Engineer: What is the target, and where does the binder sit?

Analyst: It is a DUF1795 domain-containing protein from Enterobacterales. The binder, a nanobody, covers a site formed mainly by a helix and neighbouring strands.

Engineer: The target sequence is MNNRLICLEGTLDFKEEIRTQSINIVSFRQGQQITISHERLPAGRTFAQQLSVQLDAAQKDFNQFSFVKMDELNEGDMFADTIQIIFTFITGTGQKVWQVTFASCLNGNEIINFTSVYPDKESMRKEISRLRHCVTHFVVSTDA

The starting nanobody is EVQLVESGGGLVQAGGSLRLSCVASGINLGGDLLAWYRQPPGNERDWVATIGRKGIYYADSVKGRFTVSRDNAKNTLYLQMNSLEPEDTATYYCWDGHNKIWGQGTLVTVSS

Predicted structure:
Amino acid sequence: MNNRLICLEGTLDFKEEIRTQSINIVSFRQGQQITISHERLPAGRTFAQQLSVQLDAAQKDFNQFSFVKMDELNEGDMFADTIQIIFTFITGTGQKVWQVTFASCLNGNEIINFTSVYPDKESMRKEISRLRHCVTHFVVSTDA
Amino acid sequence: EVQLVESGGGLVQAGGSLRLSCVASGINLGGDLLAWYRQPPGNERDWVATIGRKGIYYADSVKGRFTVSRDNAKNTLYLQMNSLEPEDTATYYCWDGHNKIWGQGTLVTVSS
């Protein structure tokens, strides 16, 4: 039974099975922030299954969701699999935005999503290399 | 031997229809992430459609005209293409995201 949260600050046990997720937000002086989310997959769930679940949720939850692109990223061998996903949606203020996610699989049972949301297509084209850099330069932490 | 083989391409007049098939051998098609791509002559490969576990997603340029489906008993992914336009001329490839393999492609030519 998976019932323990392990984080940078410590550990906490629950009396029931849990799922955990961590999120880091990286902000820059200029340009869109990067959100890095991490979660462990349930036993038996594959990376492809998790991506499909995430796409289903996005289509259901986002206003005027429109899928733009899905491509394999084959640069470097830091992750077992990385898929680039681009879609658009309309924000609460009526603005069409572009979301880019590099969904990466670590060790077959962990997913790390590197995401930015851009206000227009030109901003996305100008800044996407910063987001891609995270994927190609990510280094797994060790507990020394 | 593990492979995906596309078929059903050919020459068709604008406004016509074609159905492409992608048959997997040596593996079962990954059930949760399958896609069609196309490469127009002299251009980069473009995403066409994805079929996931529950959702089916299409590029804006093909919405309403193309339909993706699958037949698990035949281990086959399909692309039904209706109202074809000259701009749809391309080599079409299937992709299995679970098994991380590509087909060899089938050429579709749409004449005006």

Analyst: Residues are numbered sequentially along each chain, without an antibody numbering scheme. All structures and binding effects here come from computation, not measurement.

Engineer: What does leucine in place of the binder's Lys54 do?

Analyst: That candidate is predicted to bind worse, so lysine stays. In CDR2, lysine rests against the target's Asp56. Leucine does too, adding a backbone hydrogen bond, but the binder's Trp95 loses contact with the target's Met70. The local contacts do not explain the decline.

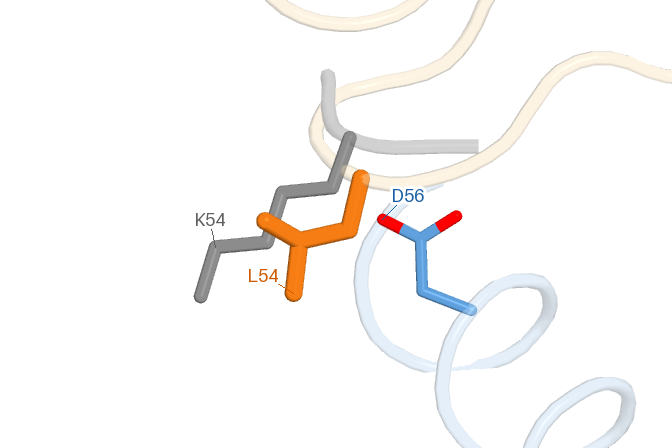
Leucine in place of Lys54 beside Asp56, with the old side chain gray, the new one orange and target residues blue. Dashes in these pictures mark polar contacts in a single prediction; the text goes by what most predictions agree on, which may be fewer bonds.

Engineer: And arginine in place of Tyr57, also in CDR2?

Analyst: It is predicted to bind far worse, and tyrosine remains. Tyrosine lies against the target's Leu55, Gln59, Phe65 and Phe67, hydrogen bonding to Asp56 and the Leu55 backbone. Arginine yields no reliable pose; a flexible, charged chain probably suits this largely hydrophobic patch poorly.

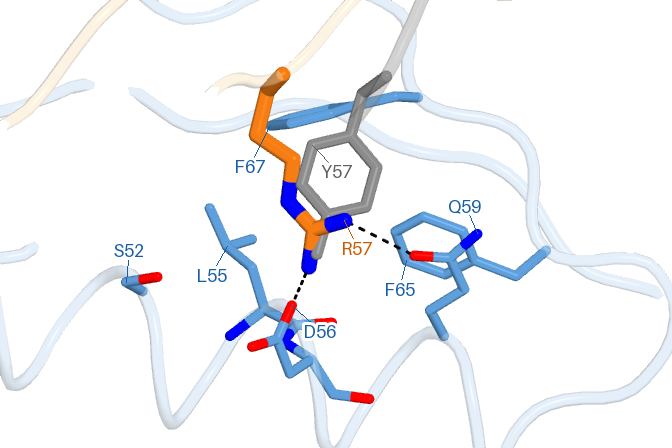
Arginine in place of Tyr57, with the target's Leu55, Asp56, Gln59, Phe65 and Phe67.

Engineer: What about phenylalanine in place of Leu33, in CDR1?

Analyst: This substitution is predicted to bind far worse and is dropped. Leucine nestles against the target's Ala48, Leu51 and Met70, whereas the variant cannot be placed confidently. The ring may be the wrong shape for that space.

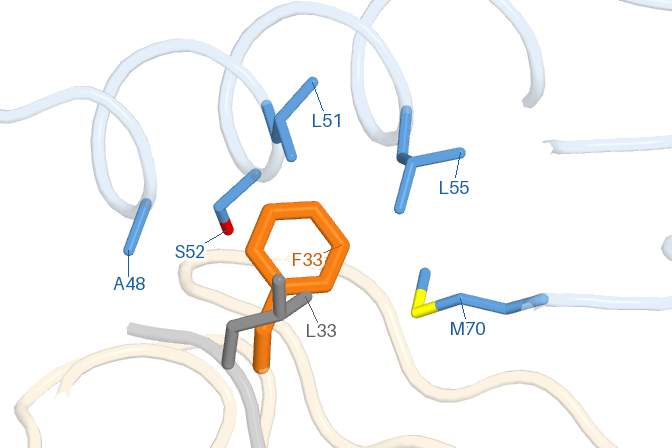
Phenylalanine in place of Leu33, overlaid on the parent's pose near the target's Ala48, Leu51 and Met70.

Engineer: And isoleucine in place of Leu33?

Analyst: It too is predicted to bind far worse, with no dependable pose, so leucine stays. Isoleucine matches leucine's size but branches nearer the backbone. Both results suggest that shape matters here, beyond hydrophobicity.

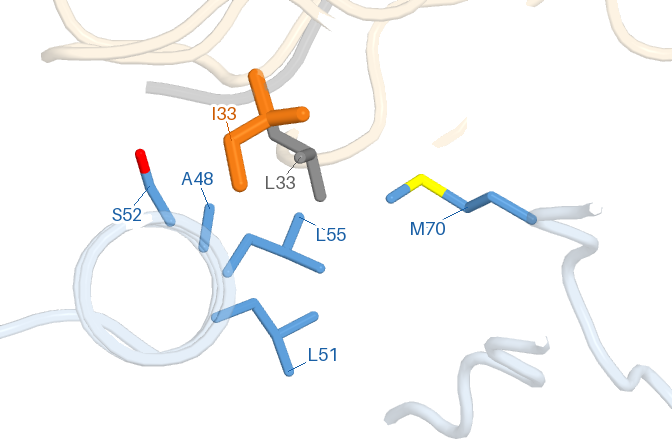
Isoleucine in place of Leu33, overlaid on the parent's pose near the target's Ala48, Leu51 and Met70.

Engineer: How does alanine in place of Gly52, in CDR2, fare?

Analyst: It is predicted to bind better and becomes the parent sequence. Glycine only grazes the target's Ser52, while alanine sits against it. The methyl group may fill a small gap or steady the loop, although the binder's Leu33 loses contact with the target's Met70.

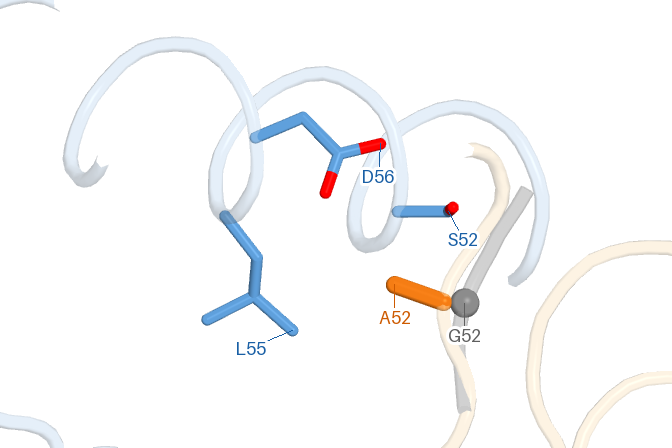
Alanine in place of Gly52, with the target's Ser52, Leu55 and Asp56.

Engineer: What happens with glutamate in place of Tyr57?

Analyst: The candidate is predicted to bind far worse and is set aside. Tyrosine's hydrogen bond to the target's Asp56 and its packing against Gln59, Phe65 and Phe67 give way to an uncertain pose. Since either charge fares badly, losing the ring is the likely common cause.

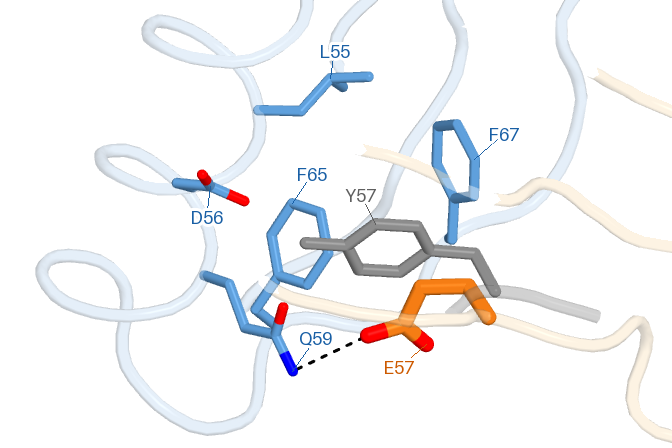
Glutamate in place of Tyr57, with the target's Asp56, Gln59, Phe65 and Phe67.

Engineer: And threonine in place of Lys54?

Analyst: It is predicted to bind about the same, so lysine remains. Both residues make a backbone hydrogen bond to the target's Asp56. Threonine trades lysine's packing there for another hydrogen bond, suggesting that positive charge is not essential.

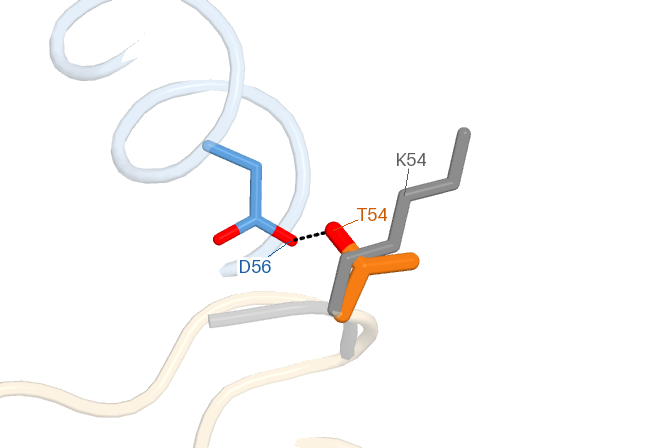
Threonine in place of Lys54, beside the target's Asp56.

Engineer: In CDR3, what about tyrosine in place of Lys100?

Analyst: That is predicted to bind far worse, and lysine is retained. Lysine lies against the target's Asp81 and forms a salt bridge with it. Neutral tyrosine cannot supply that pairing, which may explain why no convincing pose emerges.

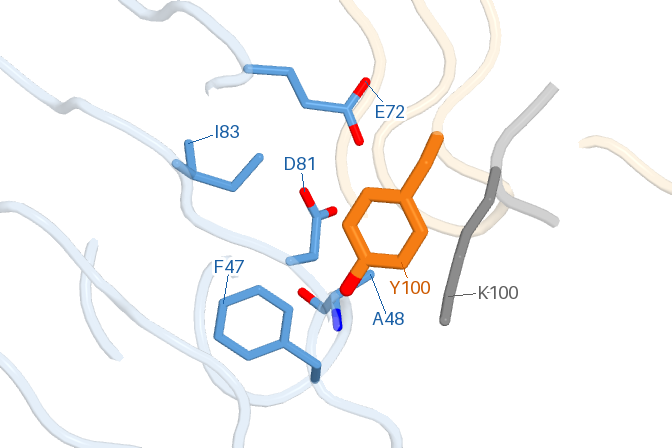
Tyrosine in place of Lys100, with the target's Glu72, Asp81 and Ile83.

Engineer: What does tryptophan in place of Tyr57 do?

Analyst: It is predicted to bind better and joins Ala52 in the parent sequence. Tryptophan keeps the packing against the target's Gln59, Phe65 and Phe67, adds Leu55, and hydrogen bonds to Gln59 instead of Asp56. The binder's Leu33 also regains the target's Met70. The broader ring probably covers this patch more fully.

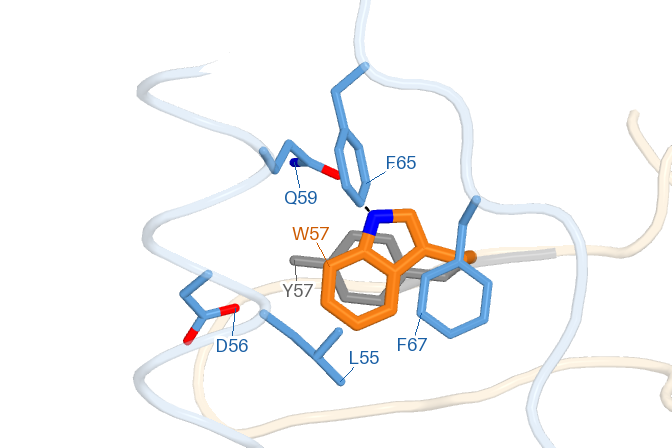
Tryptophan in place of Tyr57, with the target's Leu55, Asp56, Gln59, Phe65 and Phe67.

Engineer: And serine in place of Lys54?

Analyst: Serine is predicted to bind worse and is not kept. It hydrogen bonds to the target's Asp56 but loses lysine's packing and backbone hydrogen bond. That backbone bond cannot be the whole explanation, since leucine has it and also falls short.

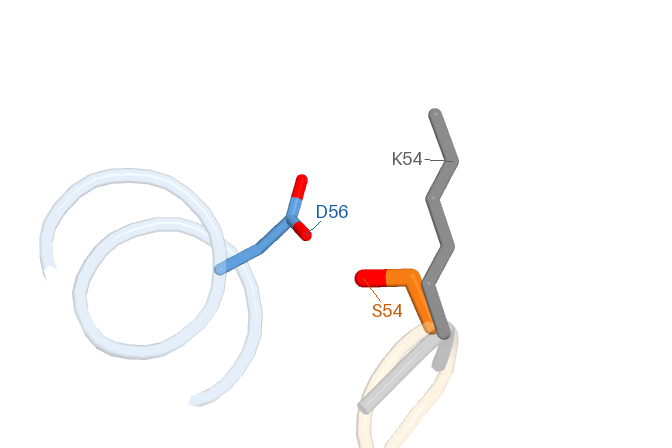
Serine in place of Lys54, beside the target's Asp56.

Engineer: How about histidine in place of Trp95, in CDR3?

Analyst: This candidate is predicted to bind far worse, so tryptophan stays. It spans the target's Met70, Glu72 and Ile83 and hydrogen bonds to Glu72. Histidine gives no trustworthy pose, perhaps because its smaller, more polar ring cannot cover that surface.

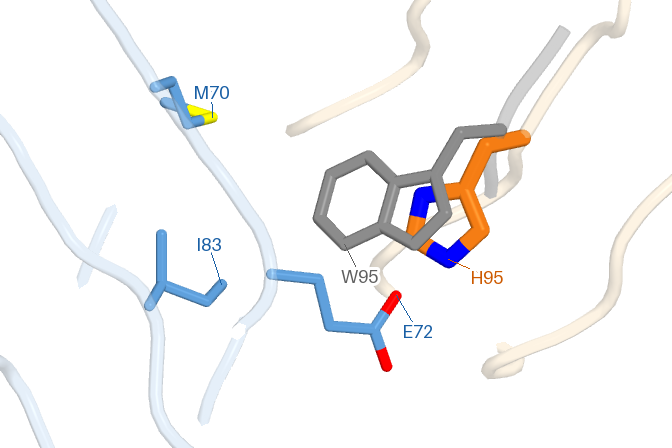
Histidine in place of Trp95, with the target's Met70, Glu72 and Ile83.

Engineer: And phenylalanine in place of His98, in the same loop?

Analyst: It is predicted to bind worse and is left behind. Histidine touches the target's Thr46 and hydrogen bonds to it. Phenylalanine contacts Thr46 and Ala48 but loses that bond, so this spot may prefer a polar side chain.

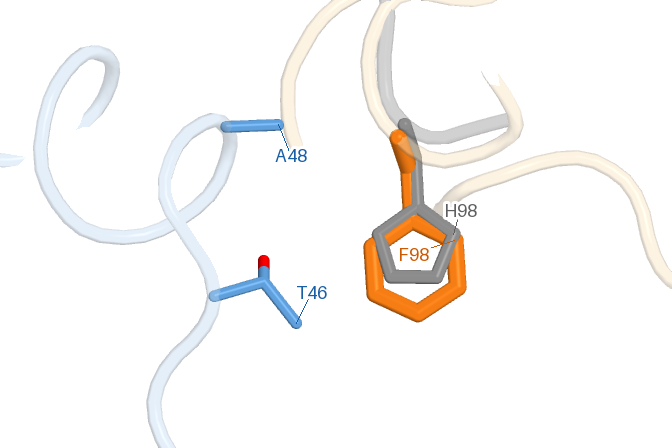
Phenylalanine in place of His98, with the target's Thr46 and Ala48.

Engineer: What about valine in place of Tyr58, in CDR2?

Analyst: The substitution is predicted to bind much as the parent sequence does, and is not adopted. Tyrosine just brushes the target's Phe67, and valine makes no consistent contact, so this position appears peripheral.

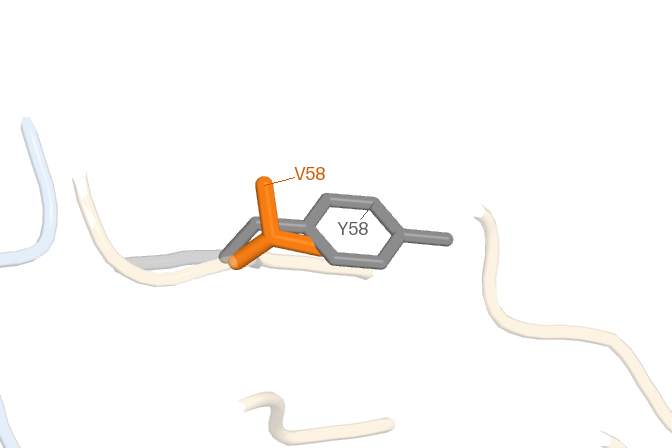
Valine in place of Tyr58, with no target residue near enough to draw.

Engineer: And asparagine in place of Gly55, nearby?

Analyst: It is predicted to bind better and enters the parent sequence. Asparagine keeps glycine's backbone hydrogen bond to the target's Asp56, adds a side-chain bond to it, and leans against Gln59. The binder's Thr50 also gains contact with the target's Phe67. An amide plausibly suits this polar stretch of helix.

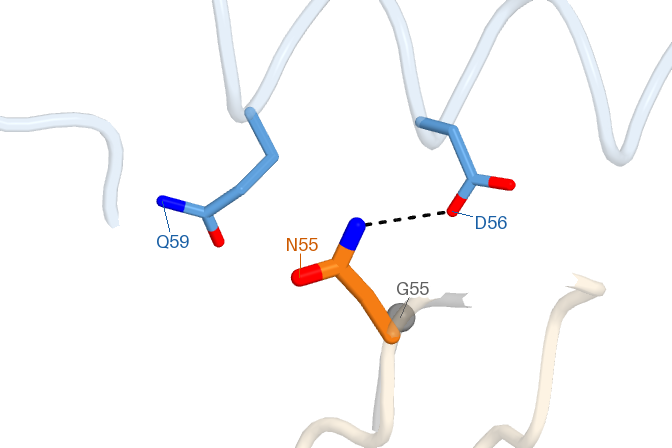
Asparagine in place of Gly55, with the target's Asp56 and Gln59.

Engineer: What does aspartate in place of His98 do?

Analyst: It is predicted to bind about equally well, so histidine remains. Aspartate leaves the target's Thr46 for Ala48, so the Thr46 hydrogen bond seems dispensable. Elsewhere, the binder's Arg53 gains packing, its Asp32, Leu33 and Thr50 lose contacts, and its Lys54 nears the target's like-charged Lys60. These shifts do not explain the unchanged outcome.

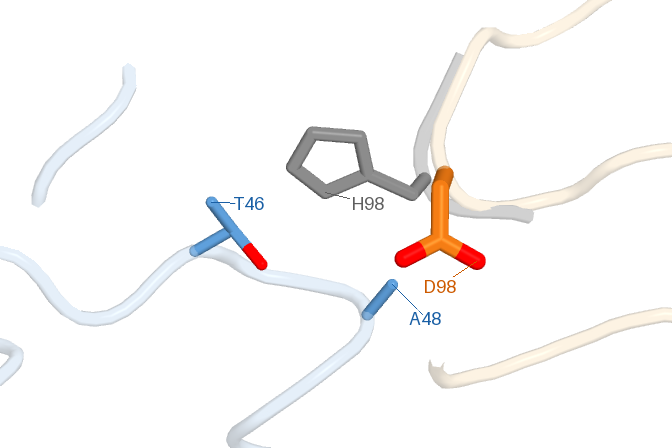
Aspartate in place of His98, with the target's Thr46 and Ala48.

Engineer: And arginine in place of Gly97, in CDR3?

Analyst: That is predicted to bind worse, and glycine stays. Glycine scarcely reaches the target's Ala48; arginine contacts Phe47, Ala48 and Ile83 and forms a salt bridge with Asp81. The binder's Tyr37 and Trp102 gain contacts too. However, its Lys100 stops packing against the target's Asp81, His98 loses its hydrogen bond, and Thr50 leaves the target's Phe67. Arginine may crowd out existing interactions.

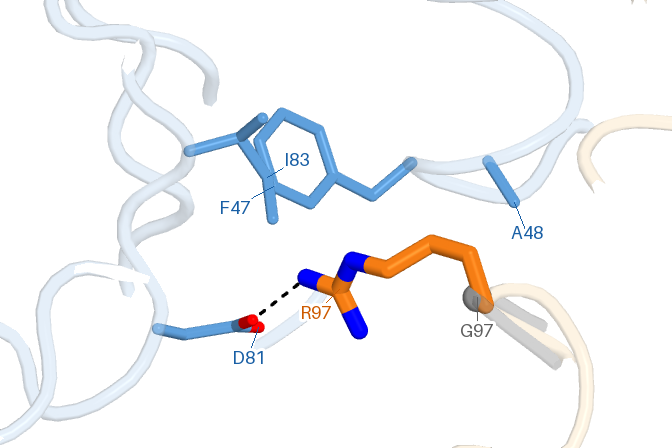
Arginine in place of Gly97, with the target's Phe47, Ala48, Asp81 and Ile83.

Engineer: Which design comes out best overall?

Analyst: The one carrying Ala52, Asn55 and Trp57, all in CDR2. It is predicted to bind far better than the starting nanobody, with a confidently modelled interface. Its sequence is EVQLVESGGGLVQAGGSLRLSCVASGINLGGDLLAWYRQPPGNERDWVATIARKNIWYADSVKGRFTVSRDNAKNTLYLQMNSLEPEDTATYYCWDGHNKIWGQGTLVTVSS

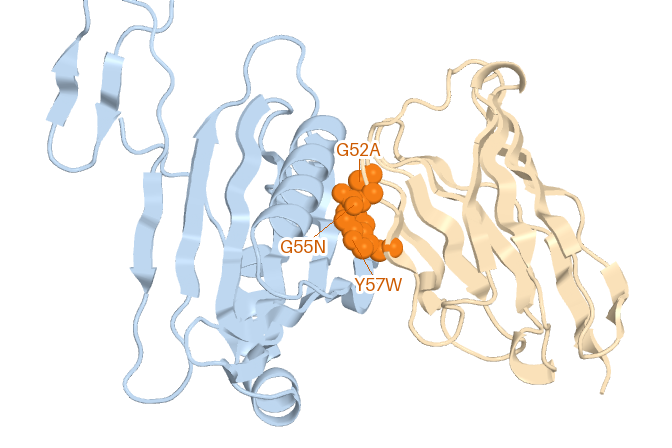
The whole final complex, with the target pale blue, the binder pale orange and side chains that differ from the start as orange spheres.

Engineer: So what does this target want from a binder?

Analyst: The predictions favor large aromatics at binder positions 57 and 95: tryptophan over the target's Leu55, Phe65 and Phe67, and another across Met70, Glu72 and Ile83. They favor the binder's Leu33 against the target's Ala48 and Leu51, and its Lys100 paired with the target's Asp81. Along the helix, the binder's small Ala52 suits the target's Ser52, and its polar Asn55 suits the target's Asp56. The framework's Tyr37 and Trp47 contact the target's strand, though neither is varied.

On the binder, position 54 tolerates lysine or threonine, 98 histidine or aspartate, and 58 tyrosine or valine. The predictions argue against charge at 57, phenylalanine or isoleucine at 33, histidine at 95, tyrosine at 100, leucine or serine at 54, phenylalanine at 98, and arginine at 97, despite its added contacts.